Q: The target is the Act minimal PKS acyl carrier protein from Actinomycetes, with this sequence: MANFTIEDLIRVLRACAGEGEPVEAGVEIALLSFGDLGYDSLALLETASVIKREFGVDLPDDVVGELDTPGEFVATVNRKLDEVS

The starting minibinder is: SERKRIVLRALNKIERYVDNMIQRKAAIRKFKKERGESGFINFLNVVERRQLRPIDILREIYGDEPELRKKIDDLKKILSEKMKEVKQIVKELN

Backbone model:
Amino acid sequence: MANFTIEDLIRVLRACAGEGEPVEAGVEIALLSFGDLGYDSLALLETASVIKREFGVDLPDDVVGELDTPGEFVATVNRKLDEVS
Amino acid sequence: SERKRIVLRALNKIERYVDNMIQRKAAIRKFKKERGESGFINFLNVVERRQLRPIDILREIYGDEPELRKKIDDLKKILSEKMKEVKQIVKELN
Repeated sequence: MANFTIEDLIRVLRACAGEGEPVEAGVEIALLSFGDLGYDSLALLETASVIKREFGVDLPDDVVGELDTPGEFVATVNRKLDEVS
Repeated sequence: SERKRIVLRALNKIERYVDNMIQRKAAIRKFKKERGESGFINFLNVVERRQLRPIDILREIYGDEPELRKKIDDLKKILSEKMKEVKQIVKELN
């Protein structure tokens, strides 16, 4: 069962790196690149650190460096959660 | 033209991504401390490779137009130069 959501990711991103770029109405945020959202790889590393602490999921740096979209990030976290269970 | 607008928008996003990272000196210092110089430089190498993928795709699709090909090739060079700058900053920060 997926227990980590896009909303969880956006909450943590905003906490770590502040407001992202505005998203047009109707645009699926999970499909936009982190660059489209105004977030860089350092913001993603900080986010991964918080997710490790909050959800117990360890994302290696090279995995984080390859992530391009929120959908990919969420899918990766949920895959790691399923591996633990 | 629509093709030119699409390419320029995509290139601007990539350049802004790297520029934003360069400006985060406190985060660079933090992650250098946490990961070590070699570990953090390895991470930056991964980031550079990831950014090259959309540039290469743009060149495949739009590289038939010499003006657009030049802009795409110029950004690829700029990306390499800016990533070298970030890595040099990592080596110089305490």

A: All structures and binding outcomes here are computed predictions, not laboratory measurements.

Q: What does the replacement P54N, in the binder's third helix, do?

A: It ranks higher and becomes the running best. Pro54 has no steady contact with the target, whereas the amide of Asn54 hydrogen-bonds to target Asp68. Removing proline may also steady the helix.

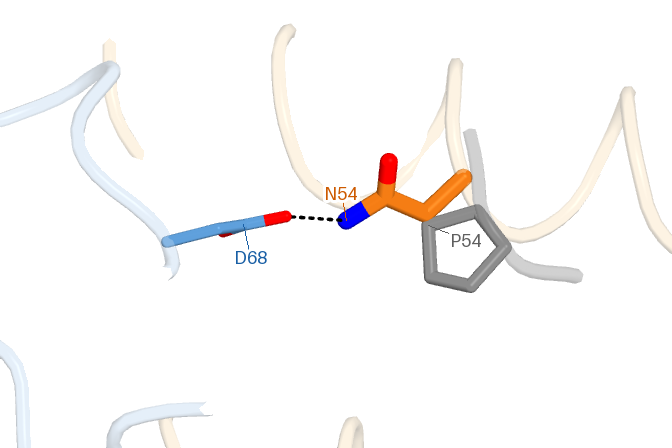
P54N beside target Asp68, with the old side chain gray, the new one orange and the target residue blue. The close-ups each come from a single predicted structure, whose polar contacts are dashed; some don't hold up in repeat predictions, and the text doesn't count them.

Q: And R24I, in the loop after the first helix?

A: That ranks far lower and is dropped. Binder Arg24 forms salt bridges with target Asp40 and Glu46 and rests against Leu42. The variant cannot be placed reliably on the target, so its contacts are unknown, but isoleucine has no charge to pair with those acids.

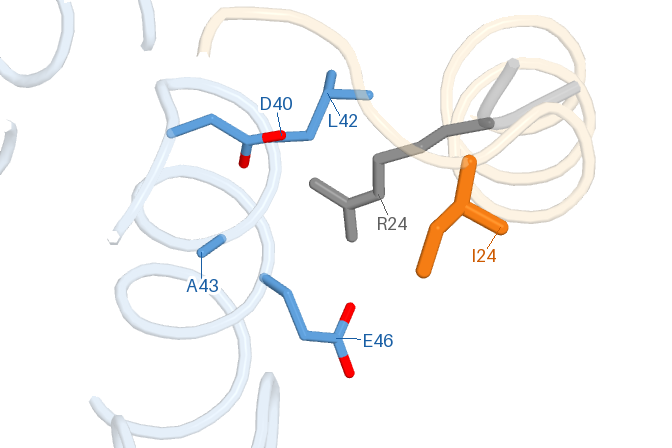
R24I with target Asp40, Leu42, Ala43 and Glu46.

Q: How does Y17L+R50G, in the first and third helices, fare?

A: It underperforms badly in silico, so the running best stands. Binder Tyr17 touches a broad target patch including Phe34, Tyr39, Asp40 and Ser41, while Leu17 reaches only Asp40. Gly50 gives up the arginine's salt bridges to target Asp68 and Glu72. This step cannot separate the two losses.

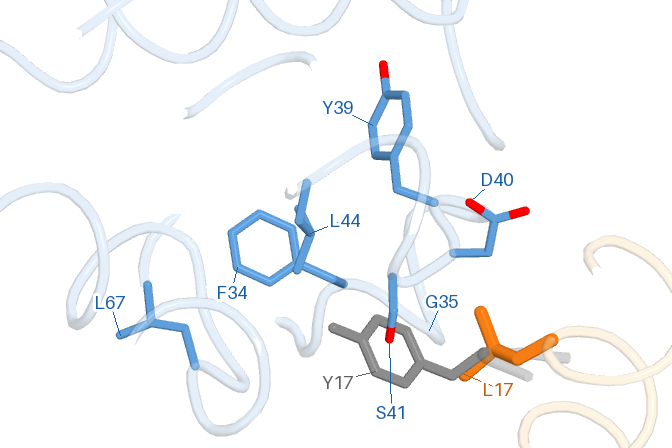
Y17L with target residues including Phe34, Tyr39, Asp40 and Ser41.

Q: What about Y17G alone?

A: The design ranks higher, and Gly17 is carried forward. It only grazes target Asp40, giving up the tyrosine's broad patch, but binder Lys13 gains contacts with target Ser33 and Gly35, and binder Met21 with Asp40. Removing the ring may let its neighbors settle closer. It also suggests that R50G was the costlier part of the previous step.

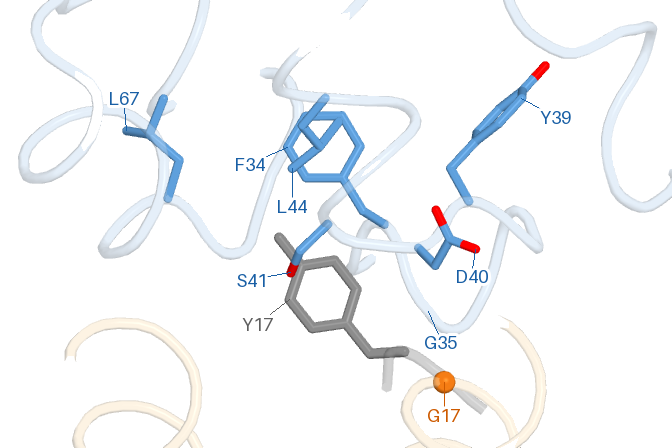
Y17G with target residues including Gly35, Tyr39, Asp40 and Ser41.

Q: What happens with F43V+V46S, in the third helix?

A: It ranks far lower, and neither replacement is kept. Binder Phe43 lies across target Ser41, Leu45, Asp61, Val64 and Gly65, while binder Val46 covers Asp62, Gly65 and Glu66. No dependable binding arrangement is predicted for the variant. The smaller side chains probably remove too much nonpolar surface, though the share of each is unknown.

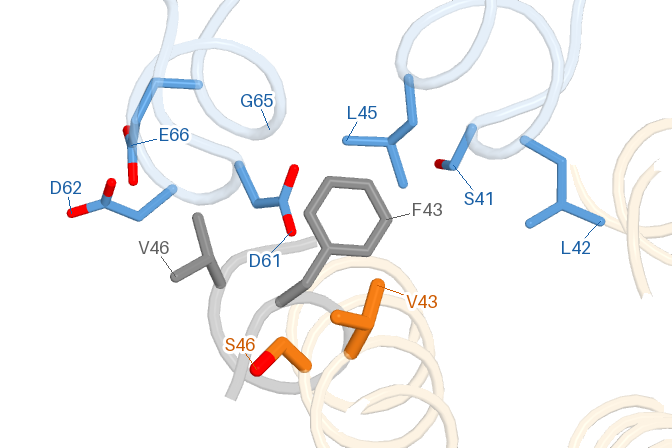
F43V+V46S with target residues including Leu45, Asp61, Asp62 and Gly65.

Q: And K13G+I57E, in the first and third helices?

A: This pair outperforms the running best in silico and takes its place. Gly13 merely brushes target Gly35 and Asp36, losing the lysine's salt bridge to Asp36, but binder Arg16 gains a hydrogen bond to the Gly35 backbone. Neither Ile57 nor Glu57 touches the target steadily. The contacts do not clearly explain the gain, and neither replacement can be credited alone.

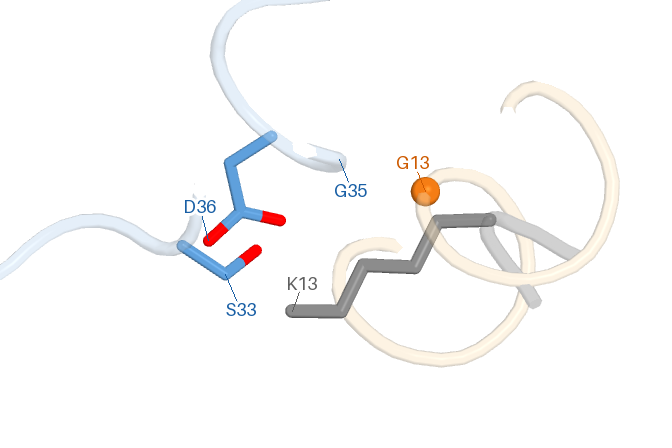
K13G with target Ser33, Gly35 and Asp36.

Q: How does the loop take R24L?

A: Leucine ranks lower, so Arg24 stays. The new side chain still meets target Leu42 but cannot form the salt bridge to Asp40, and binder Arg9 loses its bridge to target Asp36. Nonpolar contact alone seems insufficient here.

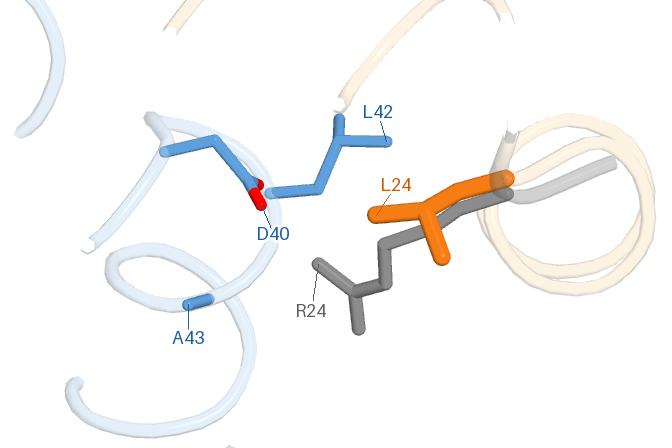
R24L with target Asp40, Leu42 and Ala43.

Q: What does R50K do?

A: The ranking is about the same, and Arg50 is retained. Lysine lacks the arginine's hydrogen bonds to the target backbone at Gly65 and Leu67, but still touches Glu66 and bridges to Asp68. Positive charge appears to matter more than those bonds.

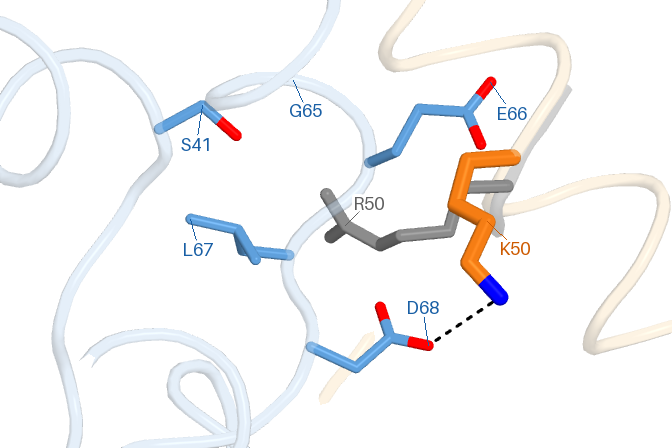
R50K with target Gly65, Glu66, Leu67 and Asp68.

Q: And R16M+R24I, in the first helix and the loop?

A: Together they rank far lower and are discarded. Met16 loses the arginine's hydrogen bond to target Gly35 and scarcely reaches Glu21. Ile24 only skims target Asp40, without the salt bridge or the Leu42 contact. Because R24I was very costly alone, the effect of R16M remains uncertain.

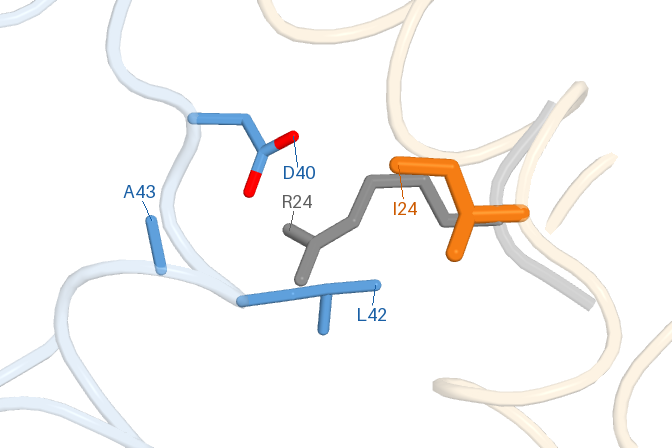
R24I with target Asp40, Leu42 and Ala43.

Q: What comes of G13Y, in the first helix?

A: It underperforms in silico, leaving Gly13 in place. Tyrosine sits against target Gly35 and Asp36, which glycine hardly touches. However, binder Arg16 trades its hydrogen bond to the Gly35 backbone for a salt bridge with target Glu21. The ring may crowd it out of a better position.

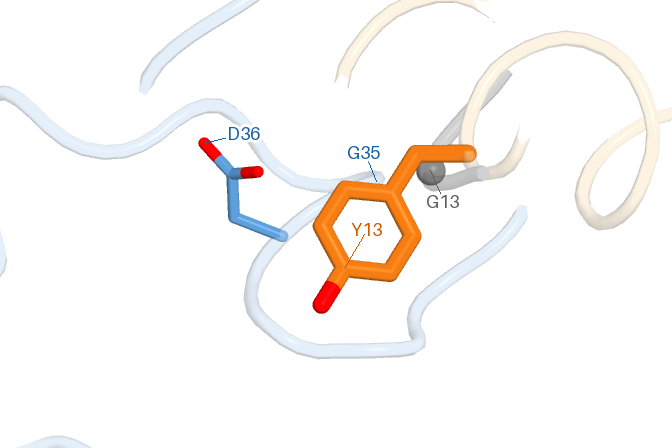
G13Y with target Gly35 and Asp36.

Q: How about R50W?

A: Tryptophan ranks lower and is not kept. It hydrogen-bonds to target Asp68 and the Glu66 backbone, but the arginine's salt bridge to Asp68 is gone. Binder Val46 also loses its packing, and Arg53 its salt bridge, with target Glu66. A bulky neutral ring seems less suited to this acidic patch than a flexible positive side chain.

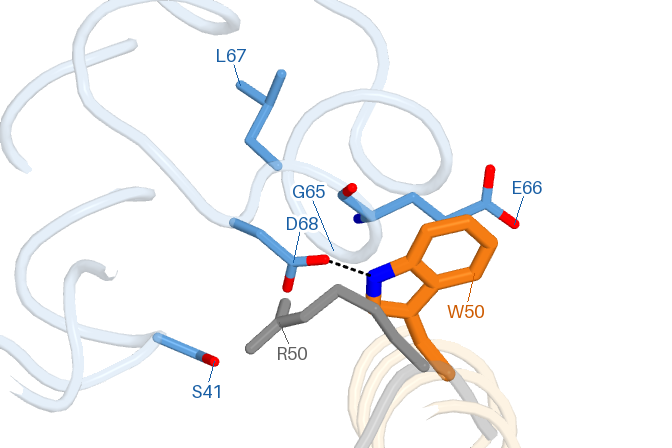
R50W with target Gly65, Glu66, Leu67 and Asp68.

Q: What about R9L+R50K, in the first and third helices?

A: It comes out roughly level, so the running best is unchanged. Leu9 touches target Asp36 without the arginine's salt bridge, while Lys50 again preserves the bridge to target Asp68. Binder Gln51 gains a hydrogen bond to Asp68, and binder Arg16 loses its bond to target Gly35. The charge at position 9 looks dispensable, though gains and losses could cancel.

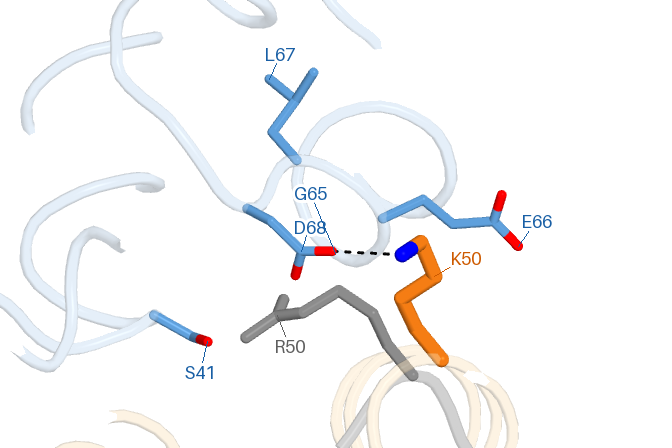
R50K with target Ser41, Glu66 and Asp68 among the residues drawn.

Q: And G17N+N20Y, both in the first helix?

A: That step ranks higher and gives a new running best. Where glycine just grazes target Asp40, Asn17 packs against it and hydrogen-bonds to the side chain and backbone of Ser41. Tyr20 keeps the old asparagine's contact with target Asp40, extends to Gly38 and hydrogen-bonds to Glu21. Both plausibly suit this polar surface, but neither is tried alone.

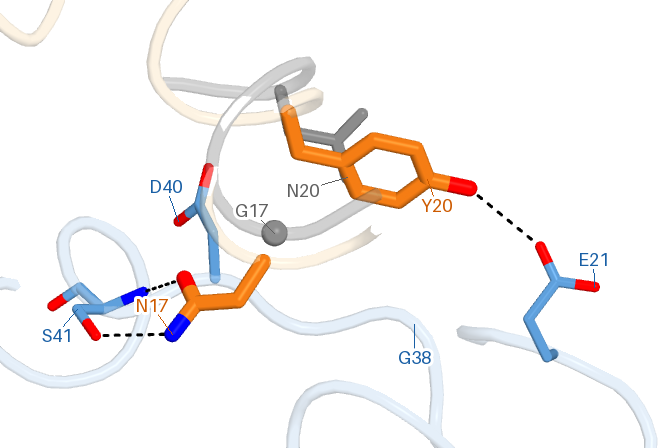
G17N+N20Y with target Glu21, Gly38, Asp40 and Ser41.

Q: How does V46L+R50K, in the third helix, compare?

A: There is little change in rank, and the pair is not adopted. Leu46 holds the valine's contact with target Asp62 but loses Gly65 and Glu66. Lys50 bridges to target Asp68, where arginine in this design bridges to Glu72. Again, either positive residue seems to serve.

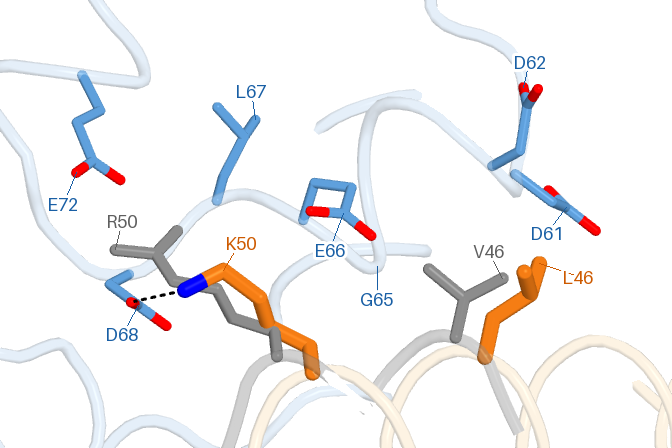
V46L+R50K with target residues including Asp62, Glu66, Asp68 and Glu72.

Q: What does M21A, in the first helix, do?

A: It ranks lower, so Met21 remains. Methionine lies against target Asp40 and Leu42, and its backbone hydrogen-bonds to Asp40, while alanine makes no lasting contact. Binder Arg16 also loses its bonds to the target backbone at Gly35 and Asp36. The longer side chain probably helps seat this helix.

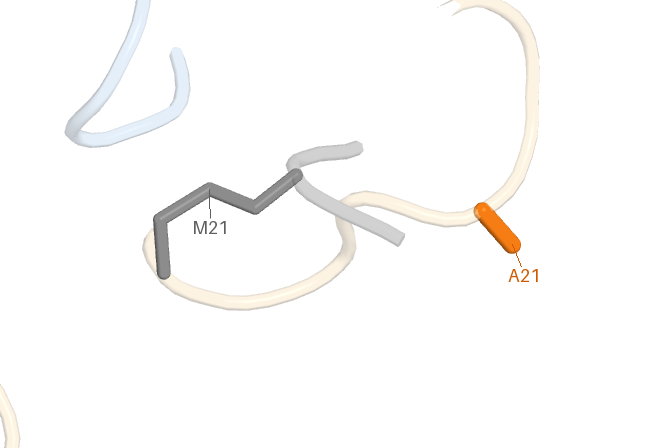
M21A, with the old binder laid onto the new pose and no target residue close enough to draw.

Q: And R9F+R35P, in the first and second helices?

A: The pair underperforms by a wide margin in silico and is dropped. Phe9 keeps the contact with target Asp36 and adds Leu32. Pro35 loses the arginine's salt bridge to target Asp61 and may distort its helix. That makes proline the likelier cause, though no step isolates it.

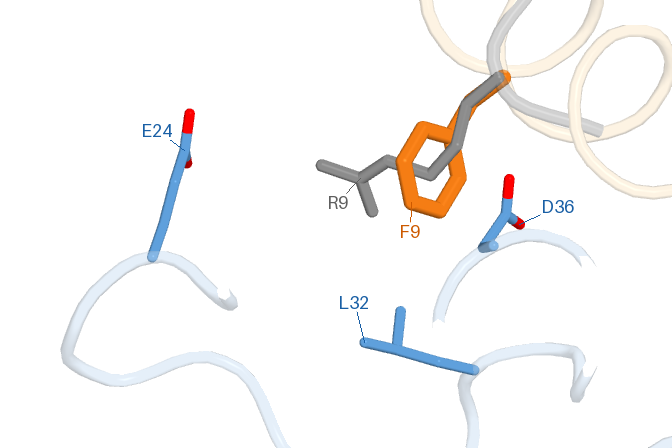
R9F with target Glu24, Leu32 and Asp36.

Q: Which design is best overall?

A: The one carrying K13G+Y17N+N20Y+P54N+I57E relative to the start. It ranks far higher than the start, and its interface is predicted with confidence. Its sequence is: SERKRIVLRALNGIERNVDYMIQRKAAIRKFKKERGESGFINFLNVVERRQLRNIDELREIYGDEPELRKKIDDLKKILSEKMKEVKQIVKELN

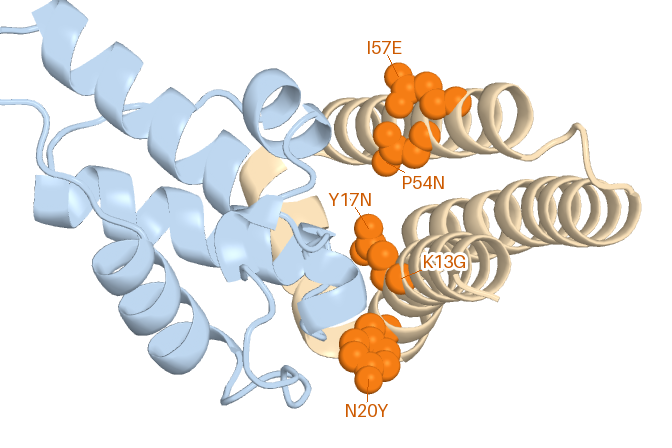
The final complex, with the target pale blue, the binder pale orange and side chains that differ from the start as orange spheres.

Q: What does this target want from a binder?

A: The predictions favor a nonpolar center surrounded by positive charges and hydrogen-bond donors. Binder Met21, Phe31, Phe40 and Phe43 cover the target patch around Leu42, Leu45 and Val64, with binder Val46 and Val47 alongside. Among the charges, the best supported are binder Arg24, facing target Asp40, and arginine or lysine at binder position 50, near target Asp68 and Glu72. Binder Lys30, Arg35 and Arg53 add modelled salt bridges to target Glu46, Asp61 and Glu66, respectively, though none is varied alone.

They also favor binder Asn54 against target Asp68, and binder Asn17 and Tyr20 together near target Asp40 and Ser41. On the binder, they disfavor tyrosine at 13 or 17, nonpolar residues at 24, a neutral residue at 50, trimming Met21, shrinking Phe43 and Val46 together, and probably proline at 35.